# Varying a minibinder against cytochrome b-c1 complex subunit 6

The surface covered by this 93-residue minibinder was a mostly helical face of cytochrome b-c1 complex subunit 6 from pineapple (Ananas comosus). It ran from a hydrophobic patch, across mixed aromatic and charged side chains, to a histidine-bearing loop.

Target sequence: MADEEVVDPKLYLEERCKPKCVKPLYEYRECVKRVENDDTGHKHCTGQYFDYWRCIDKCVAVKLFEKLK

Starting binder: SDEEIILILYQLFRSAVRRYFDVLEQNGGGGGGTENVDIPEIFKGAKEFLQNQIEIFEEEVKKTKNKKIRELLKKLIEYLEQKIEELEEEEEQ

Initially, binder helix 1 laid I5, I8, L9 and L12 on the patch around target A61, L64, F65 and L68, while its R19 formed a salt bridge with target D57. Helix 2 ran alongside, reaching from target T46 to F65.

Each variant was made from the best binder so far, the incumbent, and compared with it. All structures and effects on binding were computed, and none was tested by experiment.

## Y20K/F49L

The predicted binding outlook for Y20K/F49L was strongly negative. Binder Y20 had rested on target F50 and hydrogen-bonded to target R54, while binder F49 lay against target R54 and D57. Without these rings, the binder could not be placed reliably, perhaps because flexible or smaller side chains replaced their flat surfaces poorly.

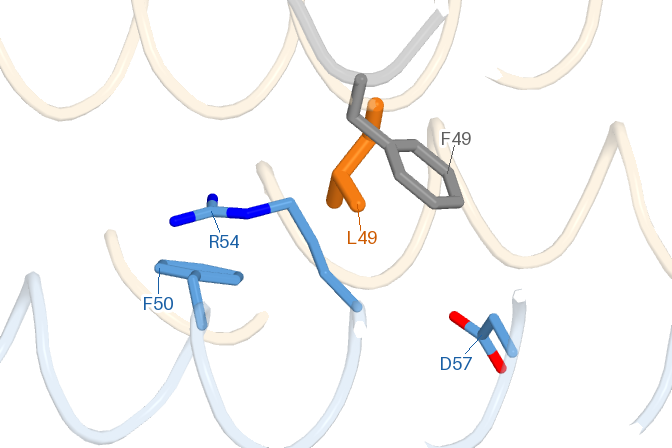
F49L laid onto the earlier pose, with the old side chain gray, the new one orange, and target F50, R54 and D57 blue. The close-ups each come from a single predicted structure, whose polar contacts are dashed; a bond that most other predictions lack is treated as absent in the text.

## D38S

For binding to the target, D38S was predicted to be harmful. Binder D38, in a loop, had only grazed target H44, yet serine left the binding position uncertain. So faint a contact did not explain the loss.

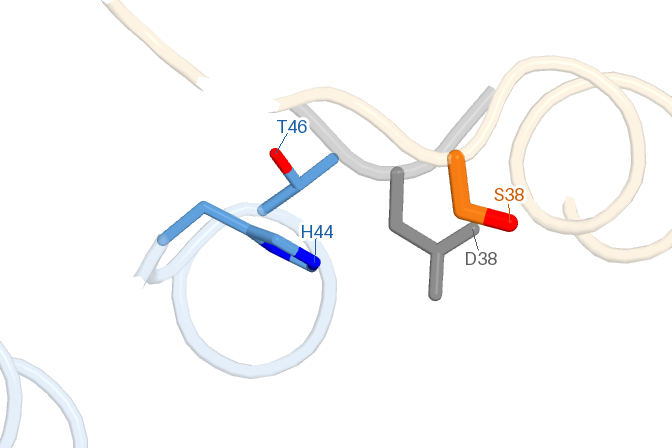
D38S beside target H44 and T46.

## F49Y

Modeled binding with F49Y improved, making this variant the incumbent. Tyrosine kept the aromatic ring and added a hydroxyl, plausibly suiting its polar surroundings. The contacts did not explain the gain, however: the ring stayed on target R54 but left D57, and binder R19 came near the like charge of target K10.

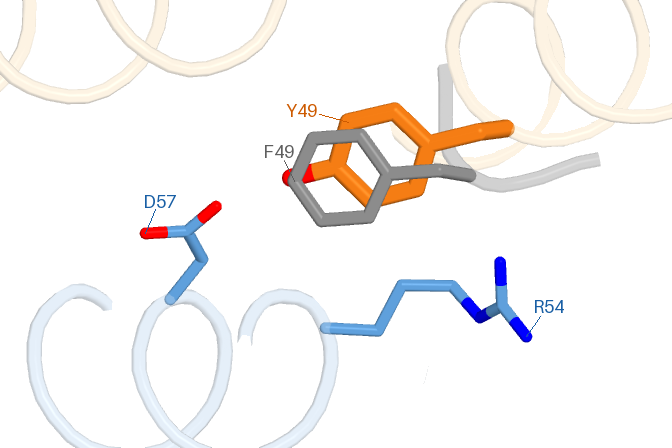
F49Y with target R54 and D57.

## D2V/I8V/V37P

The computed outlook for D2V/I8V/V37P was much poorer. Binder D2 had touched target L68, binder I8 target P9, K10 and L64, and binder V37 target H44. No dependable arrangement remained. Shorter reach at position 8 or a loop constrained by proline might have contributed, but the changes could not be separated.

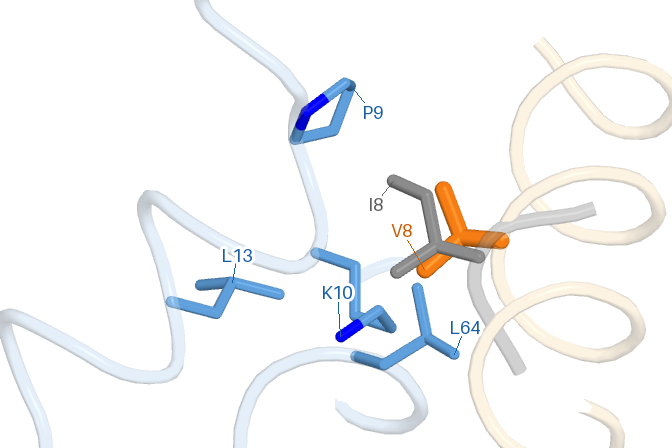
I8V among target P9, K10, L13 and L64.

## I5V/A46M

For modeled binding, I5V/A46M was very harmful. Binder I5 had nestled against target L64, K67 and L68, whereas binder A46 had no consistent partner. Trimming one side chain while enlarging the other left no convincing complex, and this variant alone could not assign the blame.

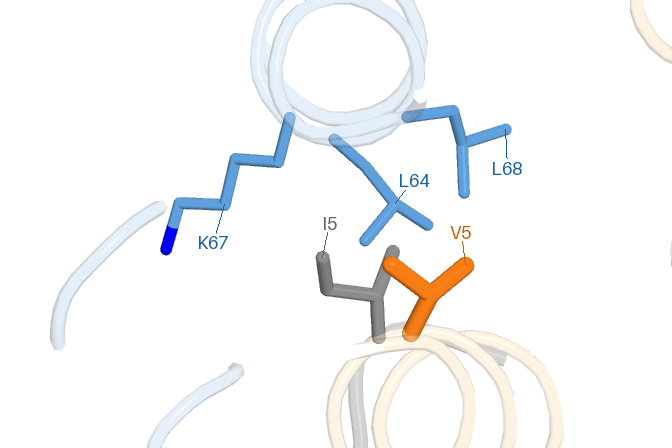
I5V with target L64, K67 and L68.

## I8Y/R19W/Y20L

Predicted binding with I8Y/R19W/Y20L worsened sharply, and the placement became unreliable. Binder R19 had lain across target Y49 and W53 while pairing with target D57, a salt bridge that tryptophan could not supply. Leucine likewise could not reproduce binder Y20's hydrogen bond to target R54, and tyrosine added bulk where binder I8 had met target P9 and L64. Any of these might have mattered.

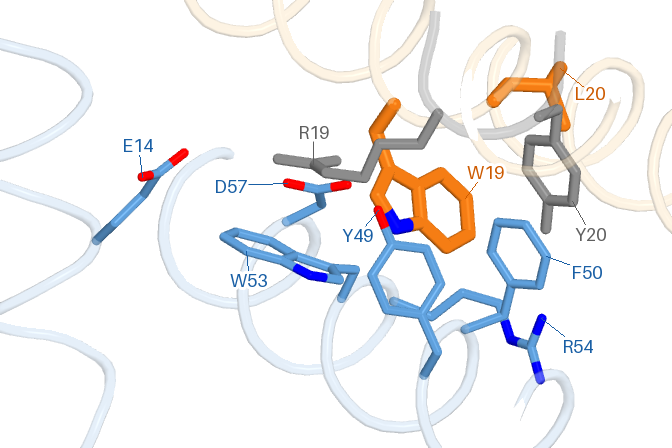
R19W and Y20L laid onto the earlier pose, near target Y49, F50, W53, R54 and D57.

## F13A/E35S/E60A

The binding outlook for F13A/E35S/E60A was negative in the prediction. Binder position 13 lost a glancing contact with target A61, position 35 stayed unengaged, and position 60 still met target F65. The binder shifted, bringing its L7 onto target P9 but taking its L9 off target A61 and F65, possibly a poor exchange of hydrophobic packing.

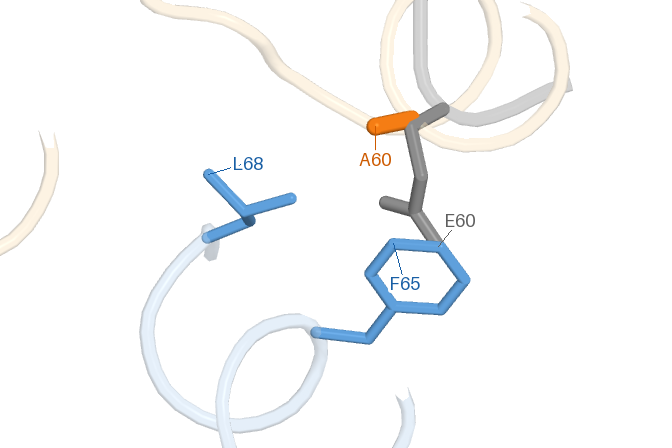
E60A near target F65 and L68, with the old binder laid onto the new pose.

## D2F/V23W

For target binding, D2F/V23W was computed to be severely damaging. Binder D2 had met target L68, and binder V23 target F50. With large aromatics at both positions, no trustworthy placement emerged. Tryptophan may have crowded a site that suited compact valine, though it was not tried alone.

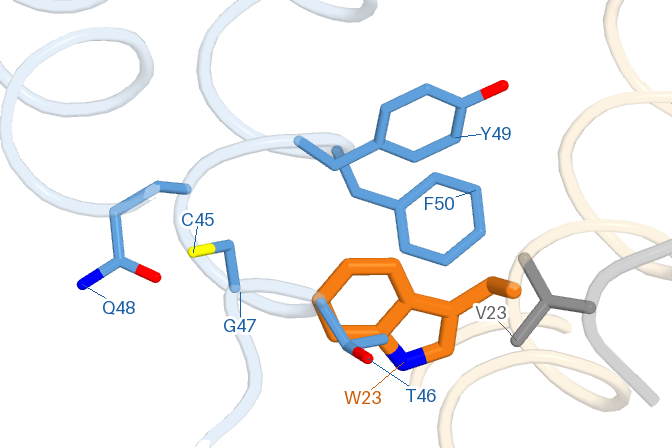
V23W laid onto the earlier pose, beside target T46, Y49 and F50.

## D2L/I8L

Expected binding with D2L/I8L fell steeply, leaving the complex poorly defined. Leucine removed binder D2's charge near target L68 and moved the branch point of binder I8, which had fitted against target P9, K10 and L64. Side-chain shape may have mattered, as may aspartate's tendency to stabilize the start of a helix.

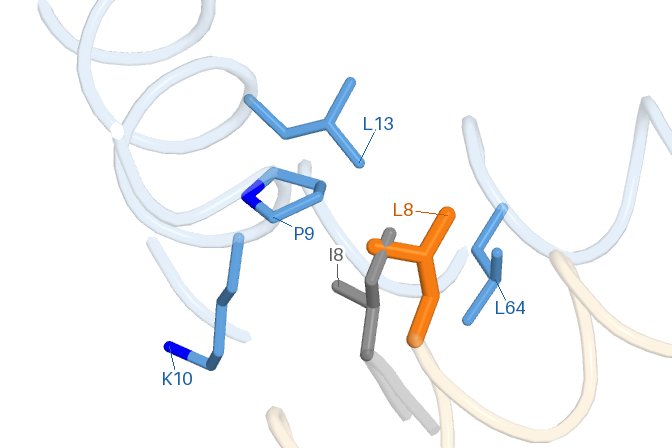
I8L among target P9, K10, L13 and L64.

## I5V/G45N/E58K

The predicted outlook for I5V/G45N/E58K was positive, and all three changes were carried forward. Binder V5 retained target L64, K67 and L68, binder N45 newly reached target G47, and binder K58 made no lasting contact. Binder E41 and I42 also engaged target H44, the former through a hydrogen bond. These gains may have outweighed lost packing along helix 1, including that of binder D2 on target L68.

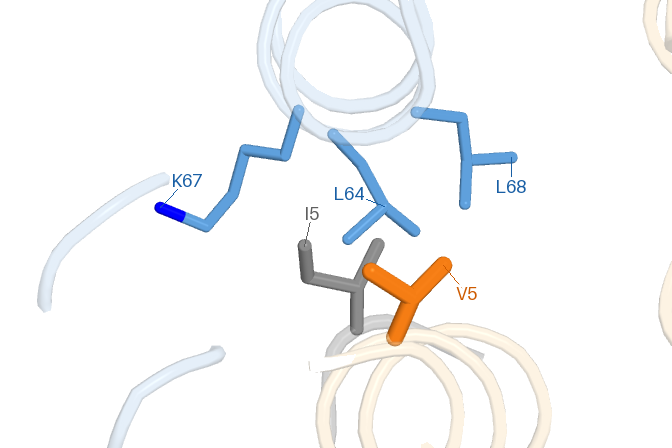
I5V against target L64, K67 and L68.

## N27H/Q53R

For predicted binding, N27H/Q53R was very harmful. Binder H27 gained contact with target H44, and binder R53 replaced glutamine's hydrogen bond to target D57 with a salt bridge. Meanwhile, target K58 lost its packing with binder I56 and its salt bridge with binder E59. Accommodating the longer arginine may have disturbed helix 2, although neither change was isolated.

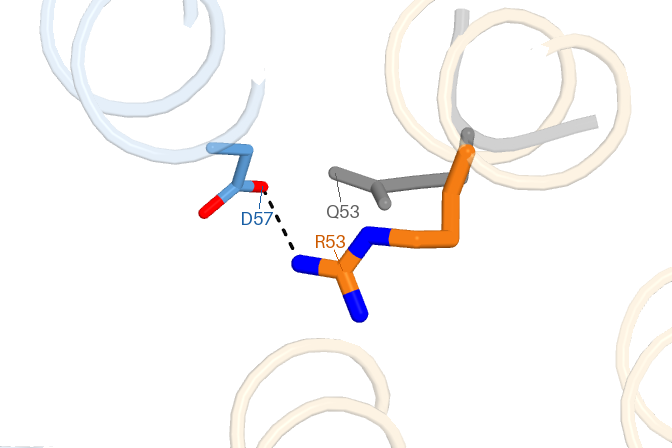
Q53R with target D57.

## G29P

Computed binding with G29P improved, giving a new incumbent. Glycine had no regular target contact, whereas binder P29 lay against target Y49 and made a backbone hydrogen bond to target Y28. Binder T34 also gained a hydrogen bond to the backbone of target G41. Proline's restricted backbone may have steadied this glycine-rich loop.

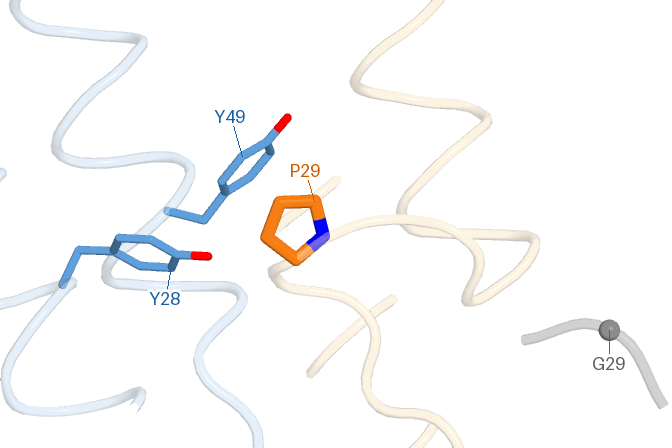
G29P near target Y28 and Y49, with the old binder laid onto the new pose.

## A46M

The modeled outlook for A46M was strongly negative. Binder A46 by now sat against target F50, as did its replacement, but binder V5 lost target K67, and binder T34 and N36 lost packing on the target loop. A new salt bridge from binder E4 to target K67 did not compensate. Methionine was probably too large here, which could also account for the earlier I5V/A46M result.

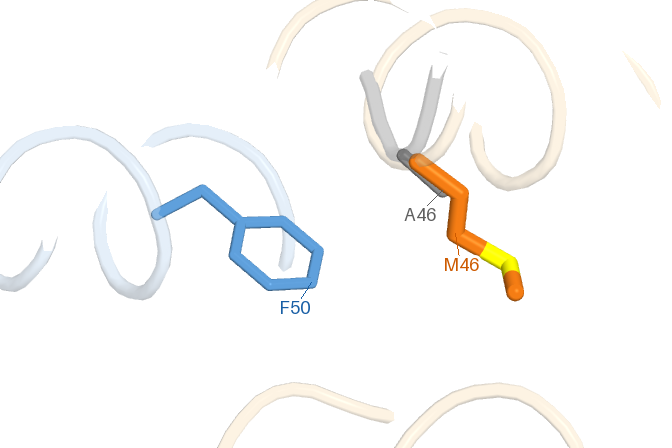
A46M with target F50.

## I42M/N52S

For binding to the target, I42M/N52S was predicted to be inconsequential, so the incumbent stayed. Binder M42 kept isoleucine's partners, target H44 and T46, and binder S52 remained on target R54. Both sites seemed tolerant, despite losses elsewhere such as the contact between binder V23 and target Y49.

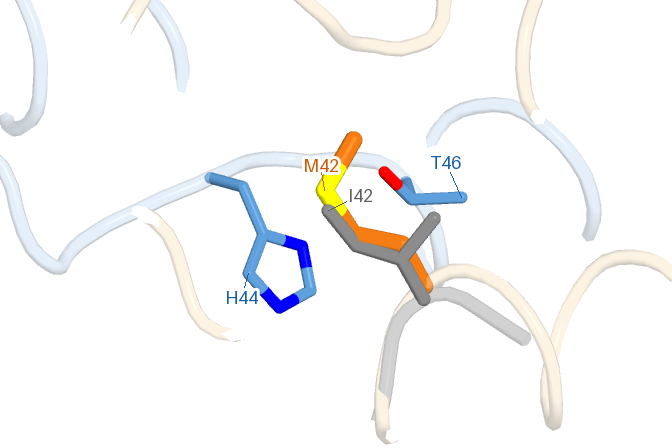
I42M beside target H44 and T46.

## N27Y/N52S

Predicted binding with N27Y/N52S improved, and the pair entered the incumbent. Binder Y27 reached target H44 and T46, where asparagine had made no stable contact, while binder S52 stayed on target R54. Binder V37 gained target H42 as binder T34 left target G41. The added ring was the likelier contributor, since N52S had appeared in a neutral pair, but it was never tested alone.

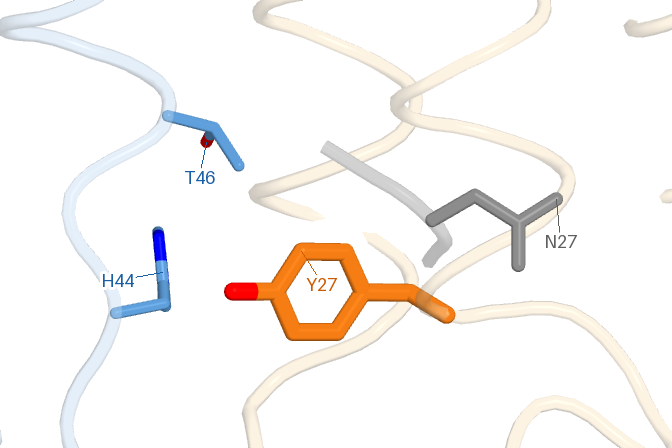
N27Y near target H44 and T46, with the old binder laid onto the new pose.

## L73F

The expected binding outlook for L73F was negative. On binder helix 3, leucine had only brushed target F65, whereas phenylalanine pressed against target F65 and L68. Helix 1 also regained contacts, including binder L9 on target A61. More contact thus accompanied a poorer prediction, and the interface offered no clear reason.

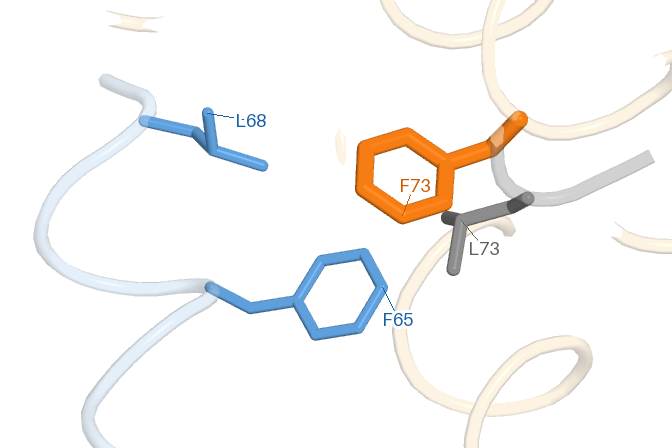
L73F near target F65 and L68, with the old binder laid onto the new pose.

## E4V/G28F/A46M

For computed binding, E4V/G28F/A46M was detrimental. Binder positions 4 and 28 had no persistent target partner before or after, and position 46 stayed on target F50. Target T46 traded binder V23 for binder N45, and binder Y49 lost its packing on target D57. Crowding by methionine was again plausible, though the other changes could have contributed.

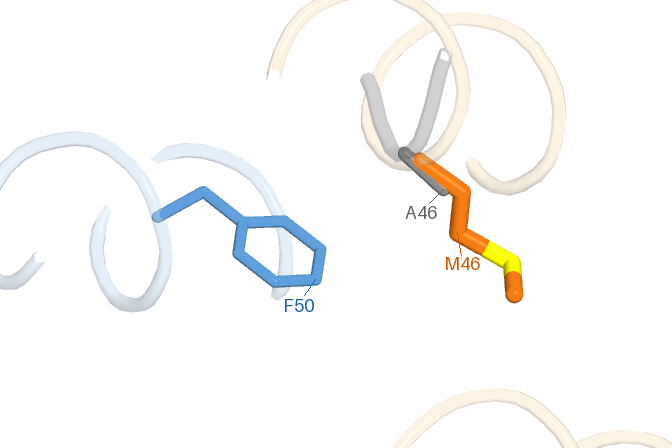
A46M beside target F50.

## R18Q

Modeled binding with R18Q held, and the change was not kept. Neither side chain at this helix 1 position engaged the target consistently, which probably explained why losing the charge mattered little.

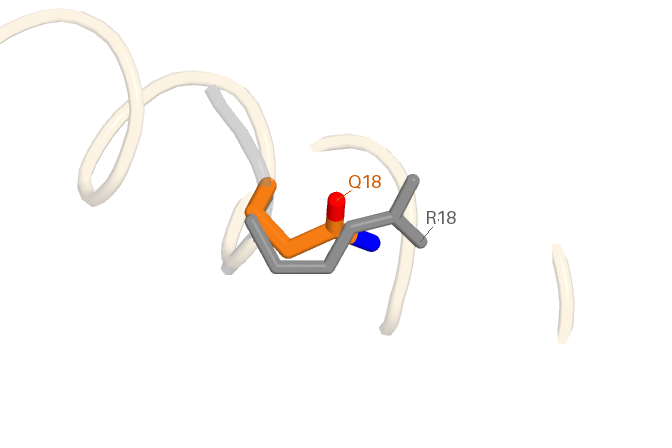
R18Q, with no target residue near enough to draw.

## L12M

The predicted outlook for L12M was neutral, leaving the incumbent in place. Binder M12 preserved leucine's contacts with target K10 and V60 and added target A61, while binder Y49 lost packing on target D57. A flexible hydrophobic side chain of similar size apparently served about equally well.

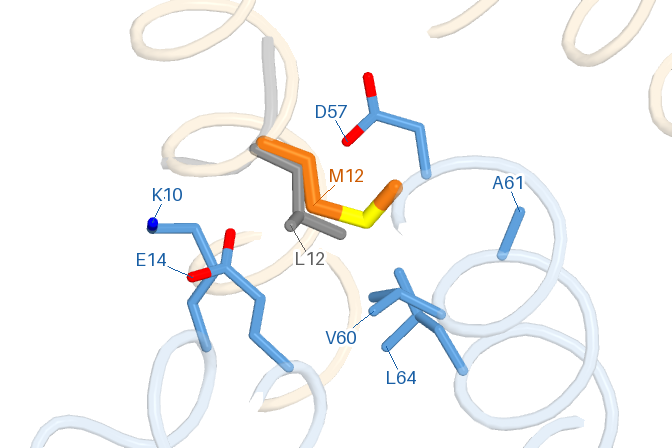
L12M among target K10, D57, V60, A61 and L64.

## The resulting design and what the target favored

The best design overall carried I5V/N27Y/G29P/G45N/F49Y/N52S/E58K. It was predicted to bind far better than the start, with a confidently modeled interface.

Final binder: SDEEVILILYQLFRSAVRRYFDVLEQYGPGGGGTENVDIPEIFKNAKEYLQSQIEIFKEEVKKTKNKKIRELLKKLIEYLEQKIEELEEEEEQ

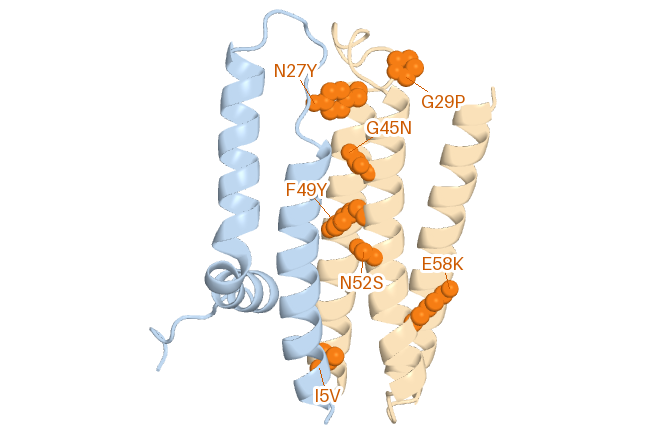
The final complex, with the target pale blue, the binder pale orange, and side chains differing from the start as orange spheres.

At the hydrophobic end, the predictions favored aliphatic side chains at binder positions 5, 8, 9 and 12, covering target P9, V60, L64, F65 and L68. In the middle, they favored polar partners for target D57: a salt bridge from binder R19 and hydrogen bonds from binder Y49 and Q53. That tyrosine's ring also lay on target F50 and W53, while the small binder residues V23 and A46 fitted against target F50.

Around target H44 and T46, the favored design offered an aromatic ring at position 27, a hydrophobic side chain at 42, and hydrogen bonds from its E41 and N45. Proline was preferred to glycine at binder position 29, although its direct contacts did not persist in the final interface.

The predictions argued most directly against the binder changes A46M, L73F and D38S, each tried alone. They also discouraged replacing binder D2, I8, R19, Y20, V23 or Q53, though only on the evidence of combined changes. Overall, they favored compact side chains where the helices already met closely, and tyrosines where the target offered both a packing surface and polar neighbors.